The target is the HicB-like antitoxin domain-containing protein from Pseudoramibacter alactolyticus: MSRQYSYPAVFDIHPTFFTITFPDLPIEPIRFAAEEIAESFDHAATVLGNYISESLIFGTPLPEPTPLTDLPLTSAQKGVMITISEVL

The starting binder is an antibody Fv: VH: EVQLVESGGGLVQPGGSLRLSCVASGLTSSLSLTSWVRQAPGKGLEWVSAILSYGGRTYYSDSVKGRFTISRDSSMNTLYLQMDSLRVEDTAVYFCARGVLFDSPSPRRYSSAIAYWGQGTLVTVSS VL: QSVVTQPPSVSAAPGQKVTISCSGGSFNLANRRISWYQQLPGTAPKLLIYDNSKRPSGIPDRFSGSKSGTSATLDITGLQTGDEADYYCGTTDSKTKSNVFGGGTKLTVL

Structure prediction before any mutation:
Amino acid sequence: MSRQYSYPAVFDIHPTFFTITFPDLPIEPIRFAAEEIAESFDHAATVLGNYISESLIFGTPLPEPTPLTDLPLTSAQKGVMITISEVL
Amino acid sequence: EVQLVESGGGLVQPGGSLRLSCVASGLTSSLSLTSWVRQAPGKGLEWVSAILSYGGRTYYSDSVKGRFTISRDSSMNTLYLQMDSLRVEDTAVYFCARGVLFDSPSPRRYSSAIAYWGQGTLVTVSS
Amino acid sequence: QSVVTQPPSVSAAPGQKVTISCSGGSFNLANRRISWYQQLPGTAPKLLIYDNSKRPSGIPDRFSGSKSGTSATLDITGLQTGDEADYYCGTTDSKTKSNVFGGGTKLTVL
Repeated sequence: MSRQYSYPAVFDIHPTFFTITFPDLPIEPIRFAAEEIAESFDHAATVLGNYISESLIFGTPLPEPTPLTDLPLTSAQKGVMITISEVL
Repeated sequence: EVQLVESGGGLVQPGGSLRLSCVASGLTSSLSLTSWVRQAPGKGLEWVSAILSYGGRTYYSDSVKGRFTISRDSSMNTLYLQMDSLRVEDTAVYFCARGVLFDSPSPRRYSSAIAYWGQGTLVTVSS
Repeated sequence: QSVVTQPPSVSAAPGQKVTISCSGGSFNLANRRISWYQQLPGTAPKLLIYDNSKRPSGIPDRFSGSKSGTSATLDITGLQTGDEADYYCGTTDSKTKSNVFGGGTKLTVL
């Protein structure tokens, strides 16, 4: 059975860079140059996967993810669900 | 089936270095922890170091922090332990060990336990 | 010594029952998930119990685990000479991001 974990990520967009944050999780913002958009998705998934794996293994509770529609986004921000999957 | 085979143990002088390898087969889960666990002669089990299968975050016991480095070859299912500045108290059988995240449905909860163990490789640190 | 304490040794005759304890003192086990490992002489450890009381496939039901408050136990009934081994409890520590083993218990079958 595969397990899926999804959390919203907020892309905060600036002229030459952007940052990615996870509003539900205590993960430090990740900064990228504007041209690094493709790399940013893989990196965000890796960071999320590390956090989820560590939490499950060591017994830290995982919060319920906030729906994208509930995020208080500004016009400079975009919300994206980041999903990781595990096949058992 | 999951199999773990360690190699690289041997005799080394204090201050020396050694690199252990663990070749894994049959692993399919990406949310797990692969560890080195050691056992000094006549003593109990001591967890040494671990690496997450997903994303590769690493962890070390205080007794080896700064001297040992865990790593993996993502293309070859091989785990490594680089041991530098070896001391006599590092003498032990070193086991490669793979955790499994068990999932219980009522109520839904997760637990980690070390389901797979290799047979160990002996490291002796002596003059 | 380990922060998780086990008796150093236990013994009983074939066919009898033993109980091996695992406790943490200030390392509180109440909310932790306990595993148990058997190490036969000269061999690698083997998982006997996970999640306090669950047995992996292939482990006979004469091995049973439980946890009450801050203490965990492994019960072995119908003792056989082949059960003579070292037994370890184990858990995780979310503060230090580590695995923790008890000091081990040598079981002798007399």

The site centres on a target helix carrying Gly49, Asn50, Ser53, Glu54, Leu56, Ile57 and Phe58, beside strands carrying Arg3, Tyr5, Ile84 and Glu86. All three heavy-chain CDRs and CDR-L3 meet it. Binder residues are marked HC (heavy chain) or LC (light chain), unmarked residues belong to the target, and numbering is sequential along each chain. Every structure and outcome here comes from prediction, with no affinity measured. Each variant is built on and compared with the current lead, initially the starting Fv.

The first edit is LC Asn99Val, at a CDR-L3 position with no stable target contact. The variant performs on a par with the current lead in silico and is not kept. Valine makes no stable contact either, so exchanging an amide for a hydrophobic group probably changes little that the target encounters.

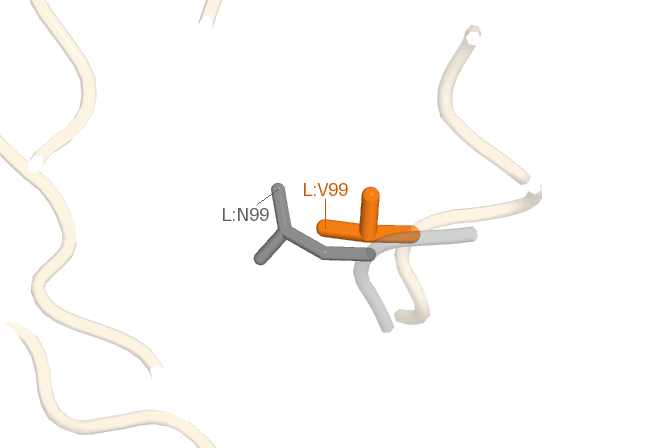
LC Asn99Val, with the old side chain gray and the new one orange; target residues, blue in these close-ups, are too distant to appear here. Throughout, dashed lines are the polar contacts of just the one model drawn; the text follows the consensus of the predictions, so the two can differ.

LC Lys97Trp replaces a CDR-L3 lysine lying against Glu54 and Phe58. In silico the result is roughly a tie, and the lysine stays. The Fv adopts a different pose, with the tryptophan against Val47 and Asn50, so this says little about how an indole would suit the original spot.

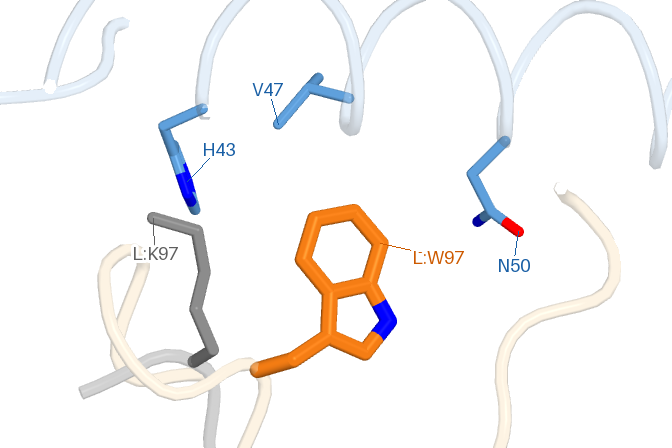
LC Lys97Trp near target His43, Val47 and Asn50, with the old binder laid onto the new pose.

Next comes HC Leu52Phe/Tyr59Trp/Ser112Gly. In CDR-H2, HC Leu52 rests on Asn50 and Ser53, while HC Tyr59 hydrogen-bonds to Glu54 and leans on Phe58; HC Ser112 in CDR-H3 touches Ile57. The variant underperforms badly in silico and has no reliable pose. Larger rings may crowd the helix, tryptophan lacks the hydroxyl that suits Glu54, and glycine may loosen the loop, but these effects cannot be separated.

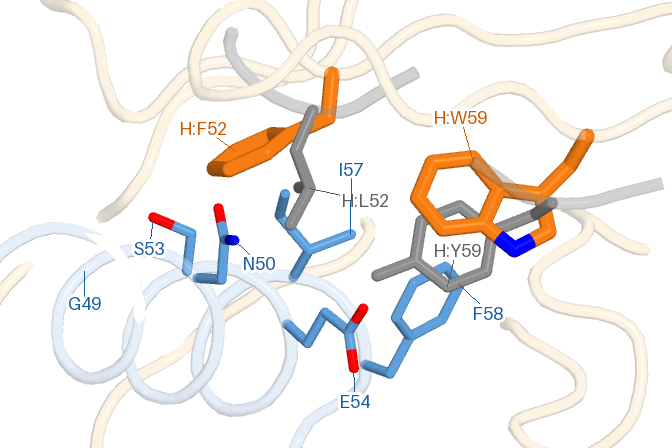
HC Leu52Phe and HC Tyr59Trp beside target Asn50, Ser53, Glu54, Ile57 and Phe58.

HC Tyr54Trp alters a CDR-H2 ring that covers Thr46, Gly49 and Ile84 and hydrogen-bonds to the Ala45 backbone. It matches the current lead in silico and is not adopted. The indole lies on Gly49, Asn50 and Ile84, and HC Leu33 gains contact with Phe58. The hydrogen bond seems dispensable, perhaps because either ring can cover the flat patch that a glycine leaves on a helix.

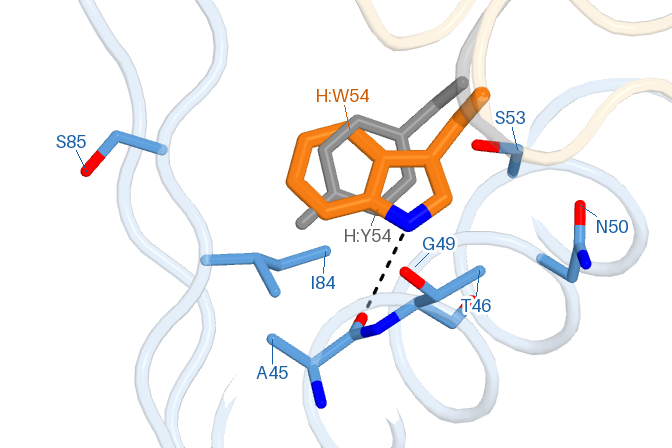
HC Tyr54Trp among target Ala45, Thr46, Gly49, Asn50 and Ile84.

In HC Ser32Gly/Leu101Trp/Arg108Tyr, the serine only grazes Ile57 and the arginine only grazes Arg3, whereas the CDR-H3 leucine sits against Leu56 and Ile57. This combination underperforms by a wide margin in silico. No pose is dependable. Tryptophan may be too bulky for that aliphatic contact, though either other edit could be responsible.

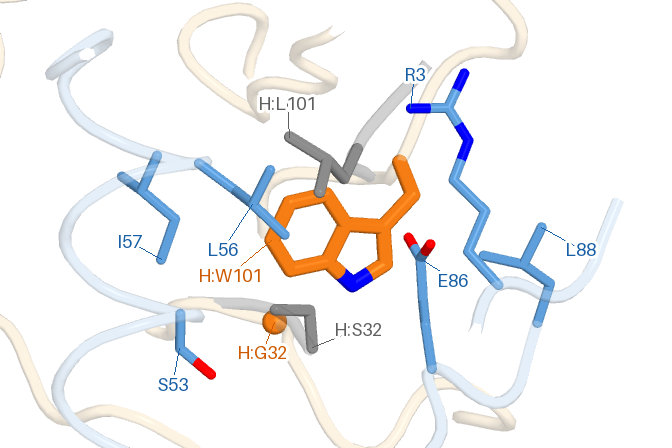
HC Leu101Trp and HC Ser32Gly near target Arg3, Ser53, Leu56 and Ile57.

HC Ser30Asp/Leu31Pro/Gly56Glu changes a CDR-H1 leucine that contacts Tyr5, Ser53 and Glu86, along with a serine skimming Ser85 and Glu86 and a glycine skimming Asn50. It underperforms in silico, and its placement is uncertain. The added carboxylates may be repelled by a surface already carrying Glu54 and Glu86, and proline could shorten the reach of HC position 31.

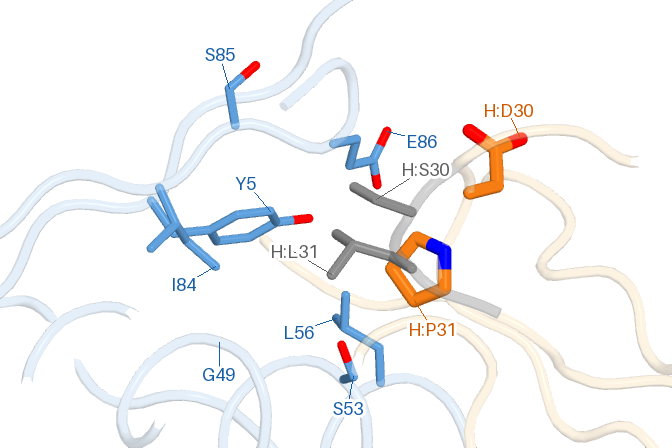
HC Leu31Pro and HC Ser30Asp near target Tyr5, Ser53, Ser85 and Glu86.

HC Ser32Thr/Tyr59Trp comes together with LC Ser94Asp. HC Ser32 is marginal to Ile57, HC Tyr59 engages Glu54 and Phe58, and LC Ser94 also rests on Phe58. In silico the variant underperforms the current lead, with no trustworthy pose. Losing the tyrosine hydroxyl is again a possible cause, as is putting a charge against a phenyl ring.

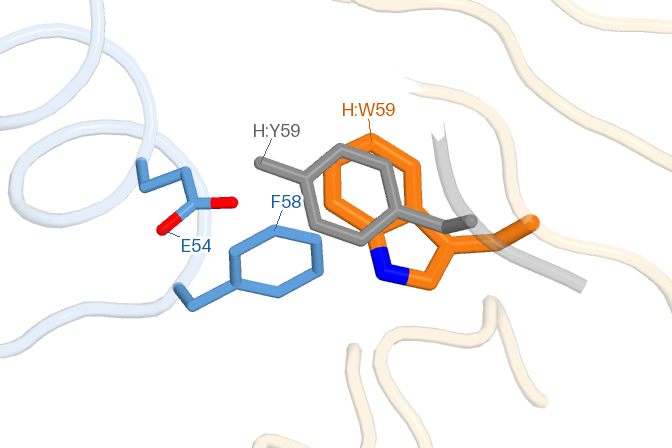
HC Tyr59Trp beside target Glu54 and Phe58.

HC Ser30Leu/Leu31Asp/Leu101Ile edits the serine at the edge of Ser85 and Glu86, the leucine on Tyr5, Ser53 and Glu86, and the leucine on Leu56 and Ile57. The set underperforms heavily in silico and cannot be placed with confidence. Aspartate is a plausible culprit, since it trades hydrophobic packing for a negative charge near Glu86, but it is not tested alone.

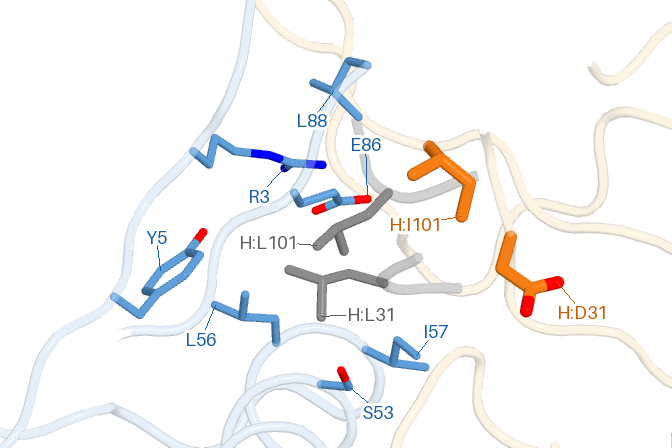
HC Leu31Asp and HC Leu101Ile near target Tyr5, Leu56, Ile57 and Glu86, with the variant laid onto the earlier pose.

With HC Thr28Ser/Leu33Glu/Tyr54Gly, the residues replaced are a threonine brushing Val87 and Leu88, a leucine on Ile57, and the ring over Gly49 and Ile84. The variant strongly underperforms in silico. Its pose is unresolved, but a carboxylate against Ile57 and the removal of the ring could each cost hydrophobic contact.

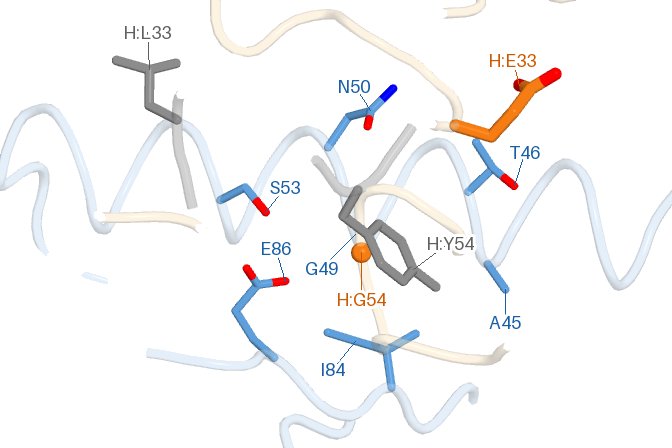
HC Tyr54Gly and HC Leu33Glu near target Thr46, Gly49, Ser53 and Ile84.

HC Ser29Met removes a CDR-H1 hydroxyl that hydrogen-bonds to Glu86. Performance in silico is essentially unchanged, so the current lead stands. The methionine forms a backbone-to-backbone hydrogen bond with Val87, and HC Ser30 takes over the bond to Glu86. HC Arg57 and HC Leu101 gain backbone-mediated bonds with Asn50 and Arg3 respectively, while HC Tyr54 loses Ala45 and Thr46. The gains and losses appear to cancel.

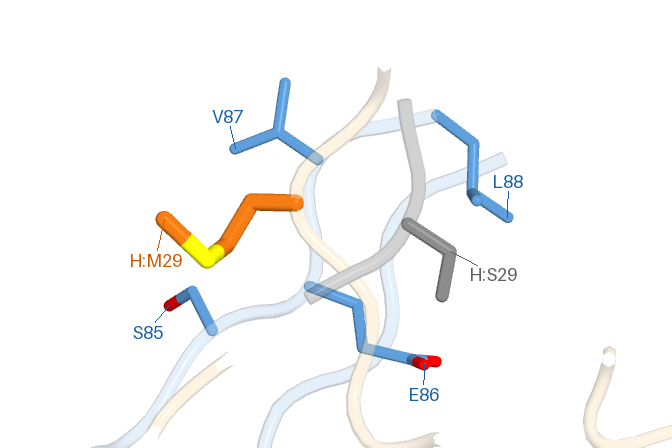
HC Ser29Met alongside target Ser85, Glu86, Val87 and Leu88.

HC Tyr110Leu changes a CDR-H3 tyrosine that lies against Arg3 and Leu56 and hydrogen-bonds to Tyr5. This variant outperforms in silico and becomes the current lead. Leucine keeps the Arg3 and Leu56 contacts. The HC Pro107 backbone now hydrogen-bonds to Tyr5, HC Arg108 pairs backbones with Leu62, and HC Leu33 reaches Phe58. The smaller side chain probably lets the loop settle closer, more than repaying the lost hydroxyl.

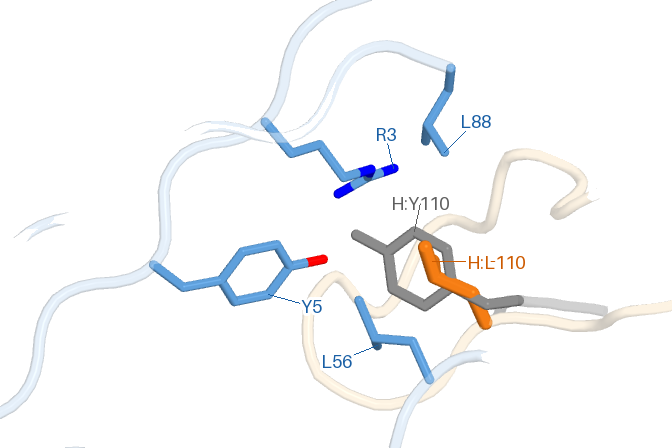
HC Tyr110Leu among target Arg3, Tyr5, Leu56 and Leu88.

On this background, HC Ser30Gly/Leu31Ile/Tyr54Ile replaces a serine just touching Val87, a leucine on Ser53 and Glu86, and the tyrosine on Gly49. It underperforms sharply in silico, without a credible pose. A branched side chain may cover Gly49 less well than a ring, or glycine may make CDR-H1 too flexible.

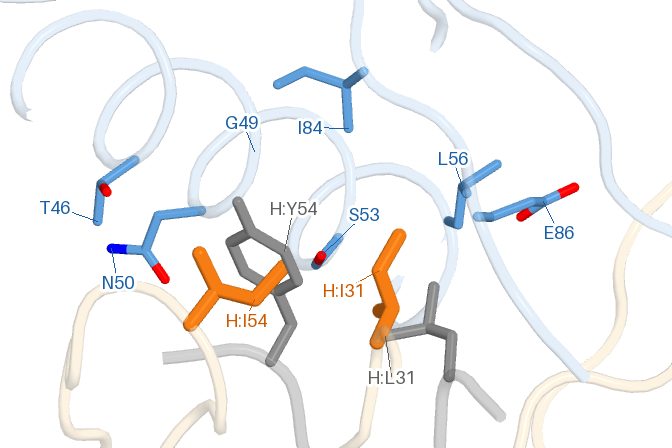
HC Tyr54Ile and HC Leu31Ile near target Gly49, Ser53, Ile84 and Glu86.

HC Asp103Glu lengthens a CDR-H3 side chain that forms a salt bridge with Arg3 in the current lead. The variant underperforms greatly in silico. Glutamate lies against Met1, and the bridge is absent in this model. Since the charge is unchanged, the extra methylene presumably fits the local geometry poorly.

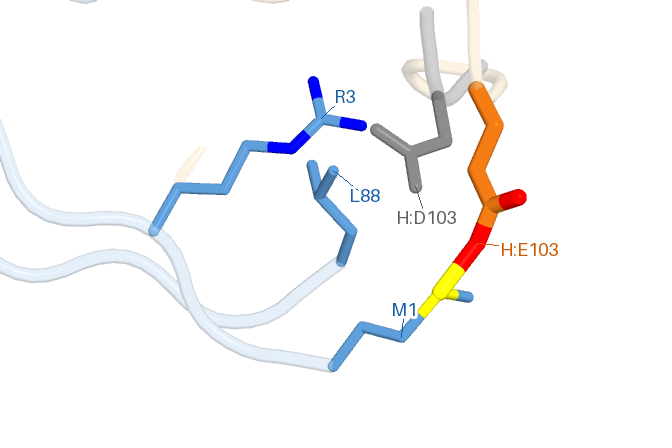
HC Asp103Glu near target Met1, Arg3 and Leu88.

HC Ser29Pro/Leu31Ile is combined with LC Lys95Ile. HC Ser29 now only skims Val87, HC Leu31 contacts Ser53 and Glu86, and LC Lys95 has no lasting target contact. In silico the combination outperforms the current lead and replaces it, carrying all three edits forward with HC Tyr110Leu. HC Ile31 adds Ile57 to its contacts, HC Pro29 lightly touches Glu86, Val87 and Leu88, and LC Ile95 stays clear of the target. Extra hydrophobic packing and a stiffer CDR-H1 may help, though no edit can be credited individually. HC Leu31Ile is evidently tolerable here, which shifts suspicion for the earlier loss toward HC Ser30Gly and HC Tyr54Ile.

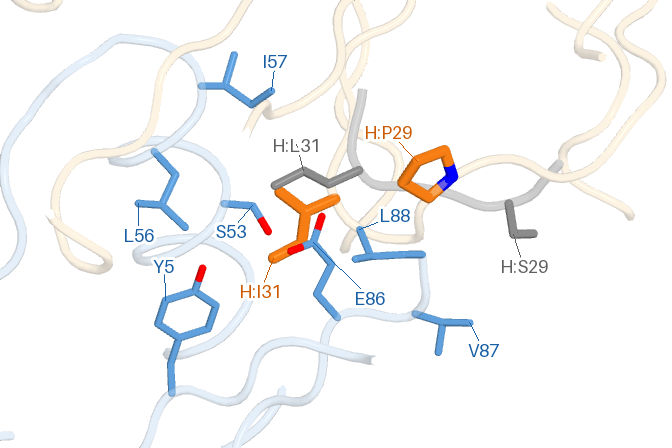
HC Leu31Ile and HC Ser29Pro beside target Ser53, Ile57, Glu86, Val87 and Leu88.

HC Ser32Ala/Tyr54Ile/Asp103Glu changes the serine bordering Ile57, the ring on Gly49 and Ile84, and the aspartate paired with Arg3. A large drop follows, with the variant underperforming in silico. Yet all three replacements keep those contacts, including the salt bridge, and only the HC Arg108 contact with Glu64 disappears. The contacts do not explain a loss this large. HC Asp103Glu is suspect from its result alone, and retaining the bridge is evidently not enough.

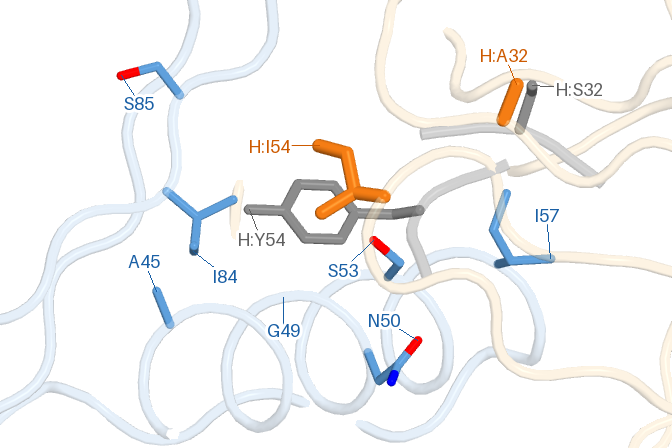
HC Tyr54Ile and HC Ser32Ala near target Gly49, Ser53, Ile57 and Ile84.

HC Ser104Asn edits a CDR-H3 residue with no persistent target contact. The variant underperforms in silico. Asparagine brushes Arg3 and HC Pro29 gains packing against Leu88, neither of which accounts for the decline. A subtle disturbance of the loop beside HC Asp103 is possible.

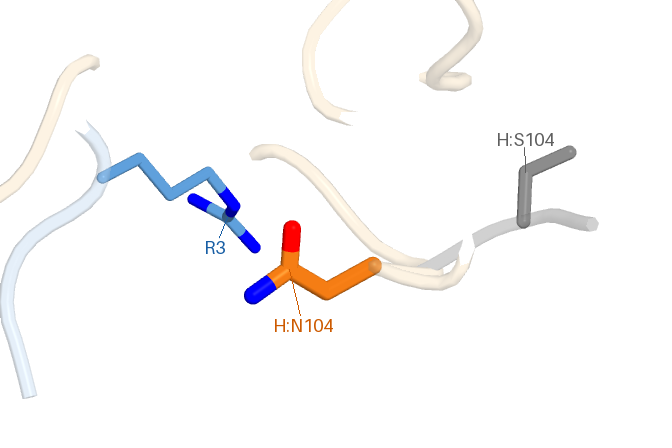
HC Ser104Asn near target Arg3, with the old binder laid onto the new pose.

HC Tyr54Thr is paired with LC Thr92Glu/Ser98Met. The tyrosine covers Gly49 and Ile84, LC Thr92 rests on Phe58 and hydrogen-bonds to its backbone, and LC Ser98 just reaches Phe58. In silico this variant underperforms severely, leaving no well-defined pose. Threonine offers less surface than the ring, and glutamate cannot donate a hydrogen bond as the old hydroxyl can; either might contribute.

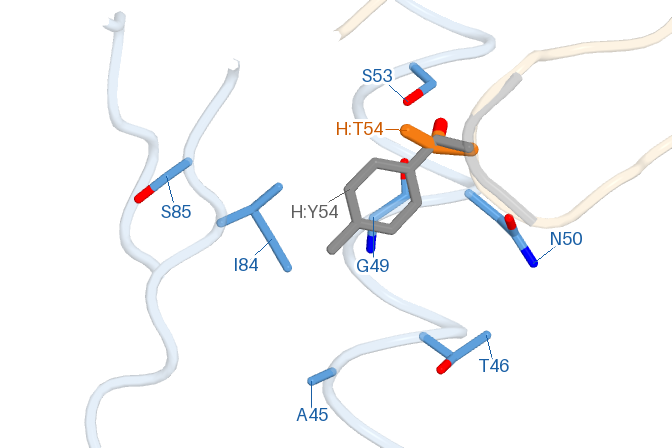
HC Tyr54Thr near target Thr46, Gly49 and Ile84, with the variant laid onto the earlier pose.

The best design overall carries HC Ser29Pro/Leu31Ile/Tyr110Leu and LC Lys95Ile. It far outperforms the starting Fv in silico, with moderate confidence in its predicted interface.

Its sequence is: VH: EVQLVESGGGLVQPGGSLRLSCVASGLTPSISLTSWVRQAPGKGLEWVSAILSYGGRTYYSDSVKGRFTISRDSSMNTLYLQMDSLRVEDTAVYFCARGVLFDSPSPRRLSSAIAYWGQGTLVTVSS VL: QSVVTQPPSVSAAPGQKVTISCSGGSFNLANRRISWYQQLPGTAPKLLIYDNSKRPSGIPDRFSGSKSGTSATLDITGLQTGDEADYYCGTTDSITKSNVFGGGTKLTVL

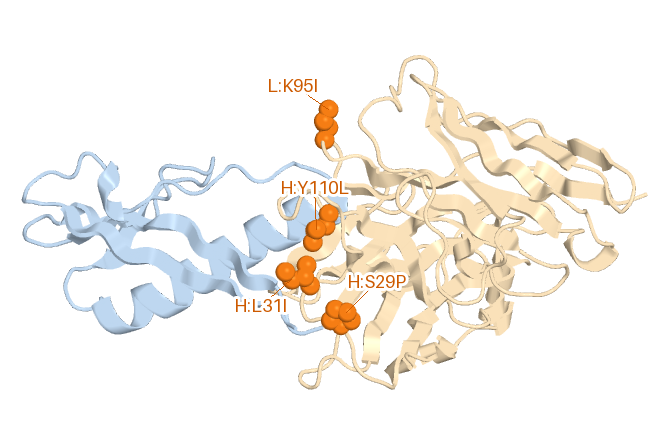
The final complex, with the target pale blue, the binder pale orange and side chains that differ from the start as orange spheres.

The predictions favor a binder that covers the target's Leu56, Ile57 and Phe58 with medium-sized aliphatic side chains, here HC Ile31, Leu33, Leu52, Leu101 and Leu110. The clearest evidence is at HC position 110, where leucine beats tyrosine and the loop gains backbone hydrogen bonds to Tyr5 and Leu62. Over Gly49 and Ile84 they favor an aromatic at HC position 54, with tyrosine and tryptophan about equal.

Around that core, the preferred model pairs Arg3 with the short carboxylate of HC Asp103, and Glu54 with HC Arg57 and the hydroxyl of HC Tyr59. Small hydroxyl residues at HC position 112 and LC position 92 bond to the backbone of Ile57 and Phe58, while HC Ser30 bonds to that of Val87.

The predictions argue directly against glutamate at HC position 103 and asparagine at HC position 104. More tentatively, because the evidence comes from combined edits, they disfavor losing the ring at HC position 54, larger rings at HC positions 52, 59 and 101, and new acidic side chains near Glu54, Glu86 or the hydrophobic end of the helix.